Side-chain swaps in a nanobody against a CpsD/CapB family kinase

The target was a CpsD/CapB family tyrosine-protein kinase from a Chloroflexota bacterium.

Target sequence: MHQVQSVPWHEVIGINGQFGLPTQVLDACRSTSLRIGGPRLTTVGVTSAIRGEGRSMVAQALALIQANDYRRRVVLLELDLENPALAEQLRLAARPGLAELAQGSSAMSEVLQPFGPRLAAITAGASLPAAGAGILEQLRGGVLRAVQQEADVVVMDLPPLITSPYGRQAAQMAEQLVMVIRAGITPLPRVKEAIDSVSPAPAILLNGVHSSLPRWMQTLLSV

Starting nanobody sequence: DVQLQESGGGSVQAGGSLTLSCTASGLNLIYNLLGWYRQAPGKERELIATINYDGRTNYKDSVQGRFIITRDNTGDNTKSTVTLQMNRLKPEDTAVYYCNTKPGLWSGDTWGQGTRVTVSS

Predicted starting complex, target first:
Amino acid sequence: MHQVQSVPWHEVIGINGQFGLPTQVLDACRSTSLRIGGPRLTTVGVTSAIRGEGRSMVAQALALIQANDYRRRVVLLELDLENPALAEQLRLAARPGLAELAQGSSAMSEVLQPFGPRLAAITAGASLPAAGAGILEQLRGGVLRAVQQEADVVVMDLPPLITSPYGRQAAQMAEQLVMVIRAGITPLPRVKEAIDSVSPAPAILLNGVHSSLPRWMQTLLSV
Amino acid sequence: DVQLQESGGGSVQAGGSLTLSCTASGLNLIYNLLGWYRQAPGKERELIATINYDGRTNYKDSVQGRFIITRDNTGDNTKSTVTLQMNRLKPEDTAVYYCNTKPGLWSGDTWGQGTRVTVSS
Repeated sequence: MHQVQSVPWHEVIGINGQFGLPTQVLDACRSTSLRIGGPRLTTVGVTSAIRGEGRSMVAQALALIQANDYRRRVVLLELDLENPALAEQLRLAARPGLAELAQGSSAMSEVLQPFGPRLAAITAGASLPAAGAGILEQLRGGVLRAVQQEADVVVMDLPPLITSPYGRQAAQMAEQLVMVIRAGITPLPRVKEAIDSVSPAPAILLNGVHSSLPRWMQTLLSV
Repeated sequence: DVQLQESGGGSVQAGGSLTLSCTASGLNLIYNLLGWYRQAPGKERELIATINYDGRTNYKDSVQGRFIITRDNTGDNTKSTVTLQMNRLKPEDTAVYYCNTKPGLWSGDTWGQGTRVTVSS
């Protein structure tokens, strides 16, 4: 049986180095980063089939790898407008963010929040469910391009593909997709539905939930 | 990217008024915070007022109530005119005034060439 490396998604790297992502998370995401373009990556979306899979932790880890290992300027963009979490996780202001940028009520310099060397985030901002379609239209119509001009790479923390009305539309904006799956937890029909809903197929990152896998198993499965 | 050109500086007696103007042009200015800085002789440049695309303003305390920043944008978002109305001028307002935008975090600020304001007692 081929088991998947567990990533302890509960740990979060903080600003100024007071908190950190586990080494195992970073190592798995280094392998994934190489597979999806490495230093040539310009936009990557991190998604899942359903909620609770570890998307935000993986998005943060990929951002850190691009900034630290490839020394690139990274913007981490929160697109989970229904359940935003990055402000709390990174100890940033929740507003202004993407919603305010899209409306013209805040400028780019006001929404970009540094959280580490070569690392900045744009939070979701005021997350109203009815505003999501309009924000996606503005992102497609020019906001994403403006964000891309600020950084070498944009990492998008996307909503889930199946359980969010915005998931598939948001995923279309990314050059590359990473899909996070909780190994042994996420129902396989939901995984298949999510993979089938996007083209080309996403890079898969399997997330274990209850214990560290042995190192030999983590190495075998992380690619 | 963004180009800035100031005008309107000059000399005025204390208590007088002047209006500075800055023309900004770019691909899409909706994302740009525009503002005015000033630099008095022997001092560092200081921010005095900002205005975003939808008209929201911020002022340094020393100019609040005397200076009014406004912004007029074209419908295609490629040009803005930013105006600084300076009233009840004091000799301490003597400086070179600069129009500014900060495009983001890691790009350097864009500055106009500056326009001199002299307020005589």

All structures and effects on binding were computed, not measured.

The first mutant, N to T at position 32 with N to P at position 52, was predicted to bind more avidly than the starting sequence. Binder P52, in CDR2, traded a hydrogen bond to the backbone of target S105 for packing against that residue, while T32, like the asparagine, only grazed target A107. Binder L33 gained packing on target A107 and binder Y53 on target G104, perhaps outweighing contacts lost by binder D54 and R56. This mutant became the parent sequence.

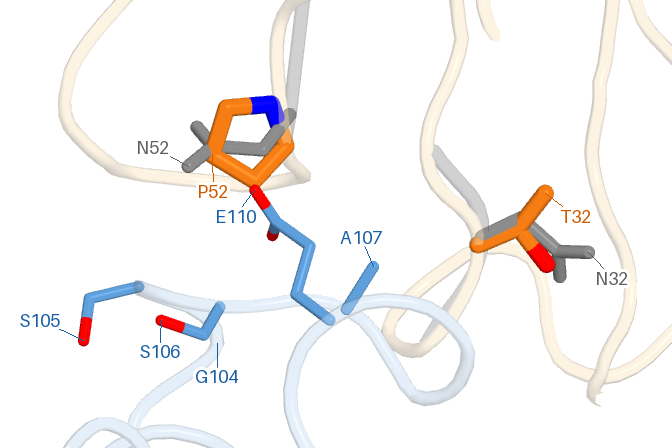
N to P at position 52 and N to T at position 32, with old side chains gray, new ones orange and target G104, S105, S106, A107 and E110 blue. Only one of the repeated predictions is pictured each time, with dashes for its possible hydrogen bonds; a bond that most other predictions lack is treated as absent in the text.

With P to L at position 52 and W to Y at position 106, the nanobody was modelled as a far looser partner. It could not be placed reliably, so its contacts were unknown. In the parent sequence, W106 of CDR3 lay against target R73, V75, R118, A120, E150 and A151, a surface that the smaller tyrosine may have covered poorly. Neither swap was kept.

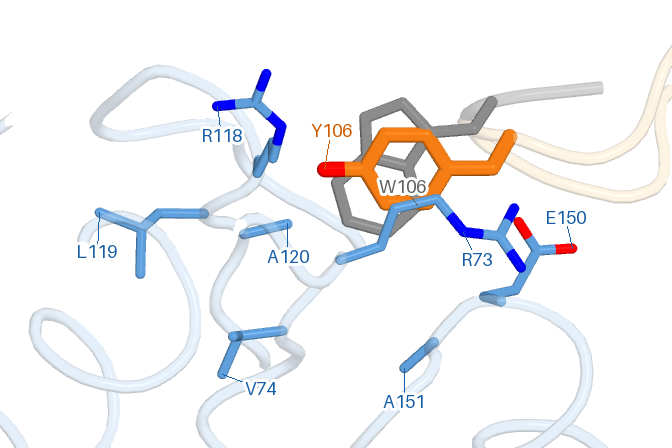
W to Y at position 106, with target R73, V74, R118, L119, A120, E150 and A151.

There was reason to expect that N to M at position 28 and D to N at position 54 would strengthen binding. In CDR1, binder M28 replaced a hydrogen bond to target Q149 with packing along target R145, A146 and Q149, suggesting that a long nonpolar side chain suited this helix. Binder position 54 lost its charge but kept its backbone hydrogen bond with target G104. Both swaps entered the parent sequence.

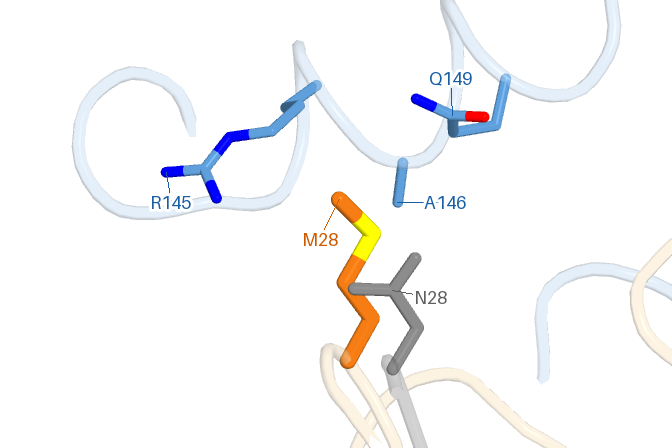
N to M at position 28, with target R145, A146 and Q149.

In terms of predicted binding, G to Y at position 104 with W to I at position 106 was a large step backward. No dependable complex emerged. Both original binder residues had hydrogen-bonded through their backbones to target E150. Tyrosine may have crowded the loop, or isoleucine may have been too small to replace the tryptophan's broad packing.

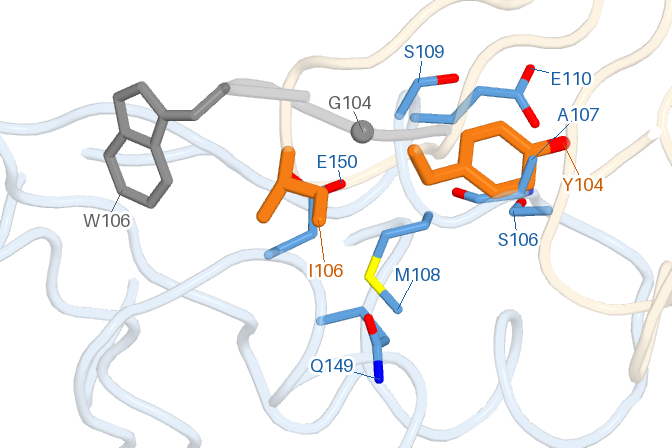
W to I at position 106 and G to Y at position 104, laid onto the parent sequence's pose, with target S106 to E110, Q149 and E150.

Swapping I to L at position 30 and G to D at position 55 was expected to leave a weaker binder. Binder I30 had brushed target G104, and binder G55 had brushed target G104 and S105, but neither replacement held a steady contact. These small losses explained little, particularly as binder N54 gained packing on target G104.

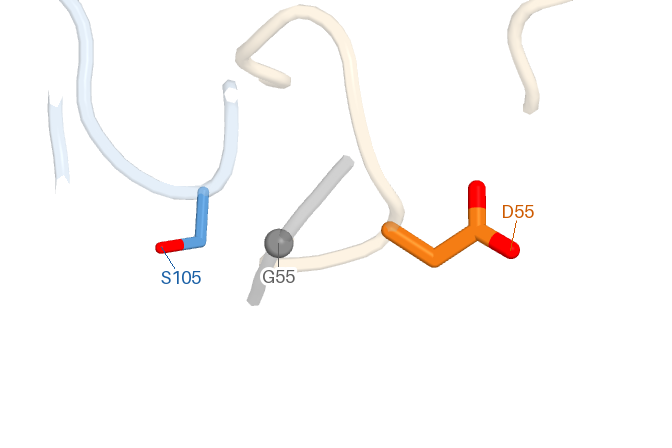
G to D at position 55, with target S105.

When T to Y at position 32 and L to Y at position 33 were applied, computed binding fell sharply. Yet binder Y32 gained packing on target M108 and a hydrogen bond to target E150, while binder Y33 kept the leucine's contacts and added a hydrogen bond to target E110. Binder L105, however, lost its backbone hydrogen bond to target E150, so the bulky rings may have made their contacts at the expense of CDR3.

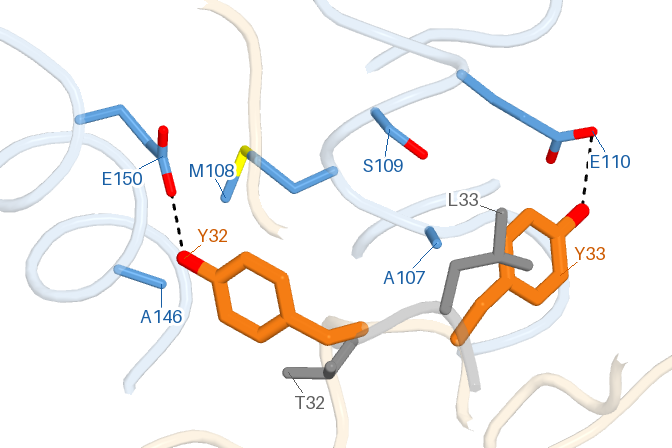
L to Y at position 33 and T to Y at position 32, with target A107 to E110, A146 and E150.

The mutant with M to D at position 28 and I to L at position 30 was predicted to bind less avidly than the parent sequence. Binder D28 lost the methionine's helix packing and formed no lasting salt bridge with target R145, and binder L30 again lost touch with target G104. The missing helix packing was a plausible cause, although the earlier L30 mutant had also fared worse.

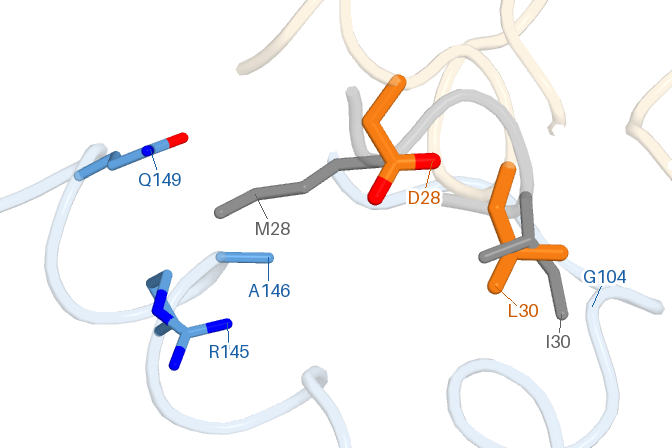
M to D at position 28 and I to L at position 30, with target G104, R145, A146 and Q149.

Engineering in M to V at position 28 and G to L at position 55 gave a much looser predicted partner. Binder V28 reached only A146 of the target helix, suggesting that length mattered as well as nonpolar character. In CDR2, L55 made no steady contact and Y53 came off target G104, although binder N54 gained packing on target G104 and S105. Either swap could have been responsible.

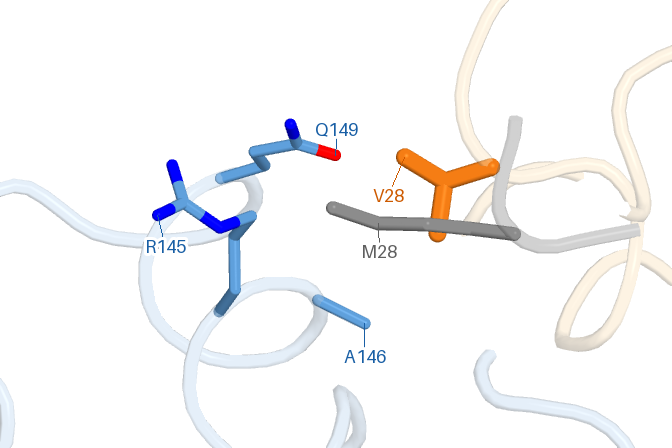
M to V at position 28, with target R145, A146 and Q149.

Together, T to E at position 32 and L to G at position 105 were expected to make binding far weaker. Binder E32 still only grazed target A107. Binder G105 kept the backbone hydrogen bond to target E150 but had no side chain to cover target L112 and P114, and binder W106 lost target V75. Removing this hydrophobic packing probably contributed.

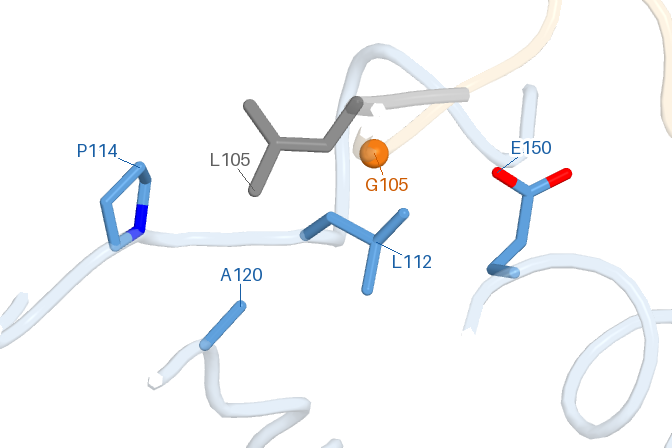
L to G at position 105, with target L112, P114, A120 and E150.

For modelled binding, Y to F at position 31 with P to N at position 52 was a major setback. Lacking the hydroxyl, binder F31 lost the hydrogen bond to the backbone of target V143, along with packing on target G142. Binder N52 recovered its bond to target S105, but binder Y53 left target G104. Both the hydroxyl and the proline's shaping of CDR2 may have mattered.

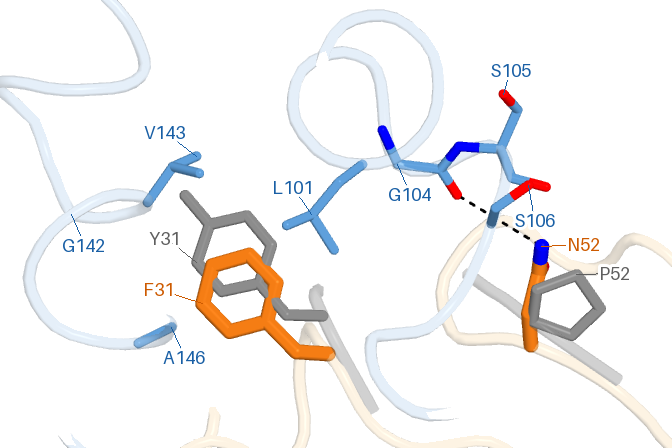
Y to F at position 31 and P to N at position 52, with target L101, G104 to S106, G142, V143 and A146.

Swapping N to D at position 54 and L to V at position 105 left a binder predicted to be weaker. Binder D54 retained the backbone hydrogen bond with target G104. Binder V105 still lay against target L112 and P114, but lost its backbone hydrogen bond to target E150.

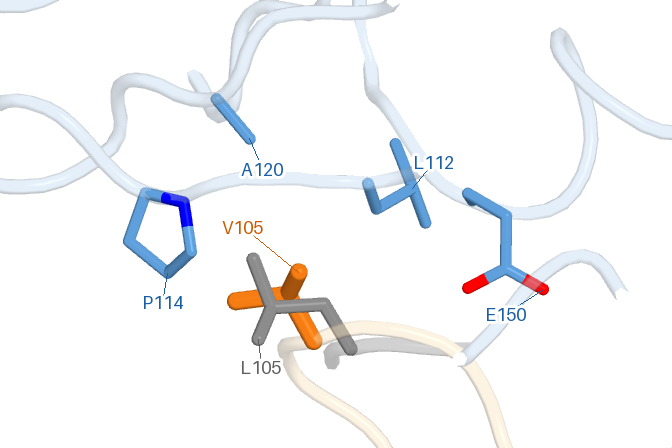
L to V at position 105, with target L112, P114, A120 and E150.

With P to A at position 103 and L to V at position 105 applied, computed binding stayed about flat. Binder A103 grazed only target S109, where proline had also brushed target M108 and E150, and binder V105 behaved as before. Valine thus seemed tolerable, pointing to D54 as the preceding mutant's liability, unless A103 compensated here. The parent sequence was retained.

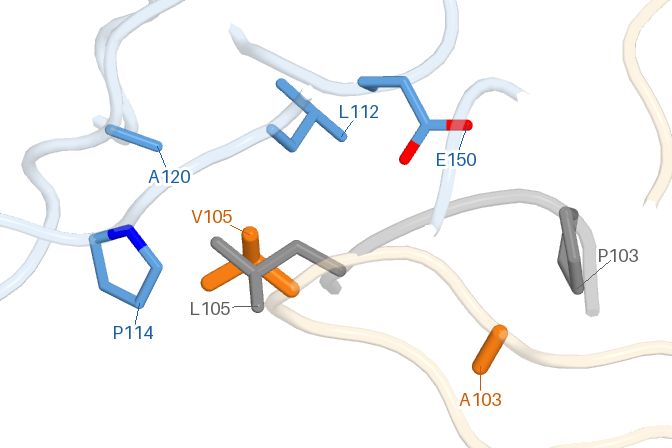
L to V at position 105 and P to A at position 103, with target L112, P114, A120 and E150.

The mutant carrying L to V at position 33 and N to H at position 54 was expected to bind far less avidly. The shorter binder V33 kept target A107 but no longer reached target E110. Binder H54 rested on target G104 without the backbone hydrogen bond, while binder P52 and Y53 lost target S105 and G104, respectively, suggesting that CDR2 had been unseated.

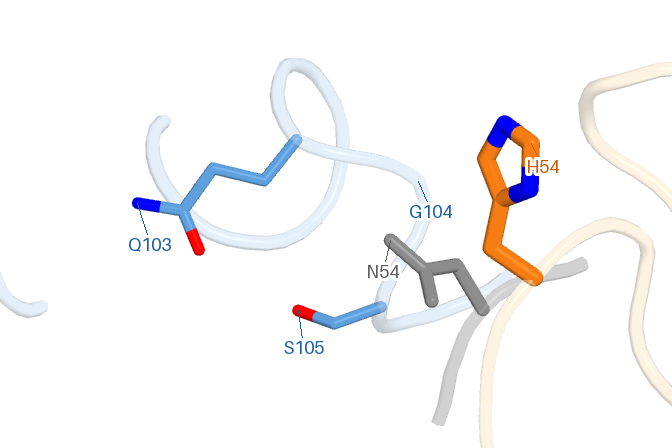
N to H at position 54, with target Q103, G104 and S105.

Introducing L to M at position 34 and G to P at position 108 made the nanobody a tighter predicted partner. Neither position steadily touched the target before or after, but binder K102 gained packing on target S109, and the backbone of binder S107 gained a hydrogen bond to target E150. The effect was presumably indirect, through proline stiffening CDR3 or methionine adjusting the nanobody's core. Both swaps were kept.

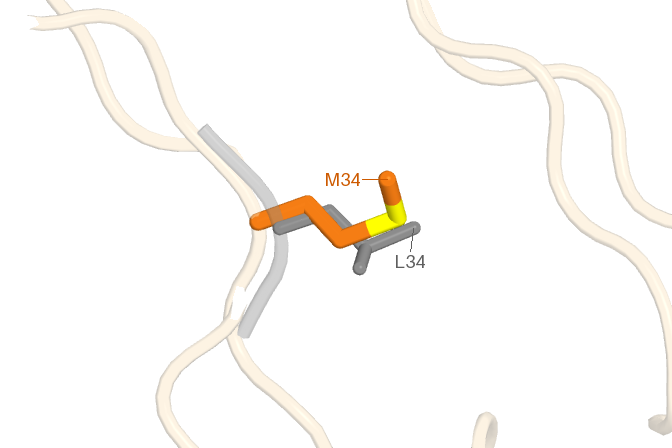
L to M at position 34, with no target residue near enough to be drawn.

This mutant was the best overall, with predicted binding far above that of the starting nanobody.

Final sequence: DVQLQESGGGSVQAGGSLTLSCTASGLMLIYTLMGWYRQAPGKERELIATIPYNGRTNYKDSVQGRFIITRDNTGDNTKSTVTLQMNRLKPEDTAVYYCNTKPGLWSPDTWGQGTRVTVSS

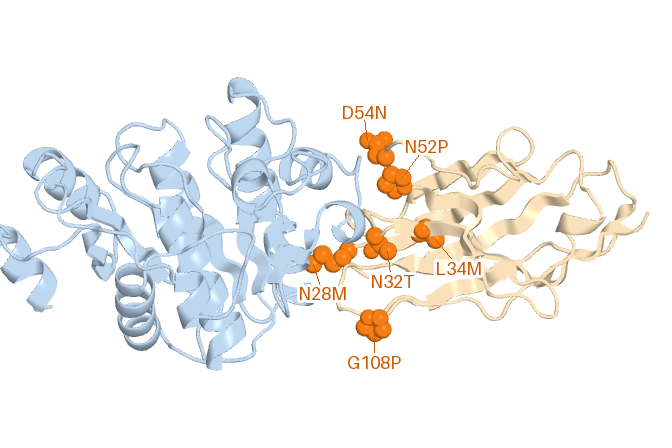
The final complex, with the target pale blue, the binder pale orange and side chains that differ from the start as orange spheres.

Overall, the predictions favored a binder whose CDR3 offered a broad tryptophan at position 106, an aliphatic side chain at 105 for target L112 and P114, and backbone hydrogen bonds to target E150, apparently supported by the pairing of binder M34 and P108. In CDR1, they favored a long nonpolar M28 along the target helix, Y31 with its ring and hydroxyl, and a medium-sized L33. In CDR2, they favored P52, a neutral N54 and a small G55 beside the target's G104 to S106 loop. Although the swaps were all paired, the predictions argued against shrinking binder positions 28 or 106, placing glycine at 105, leucine at 30 or aspartate at 54, and adding large rings at 32, 33 or 104.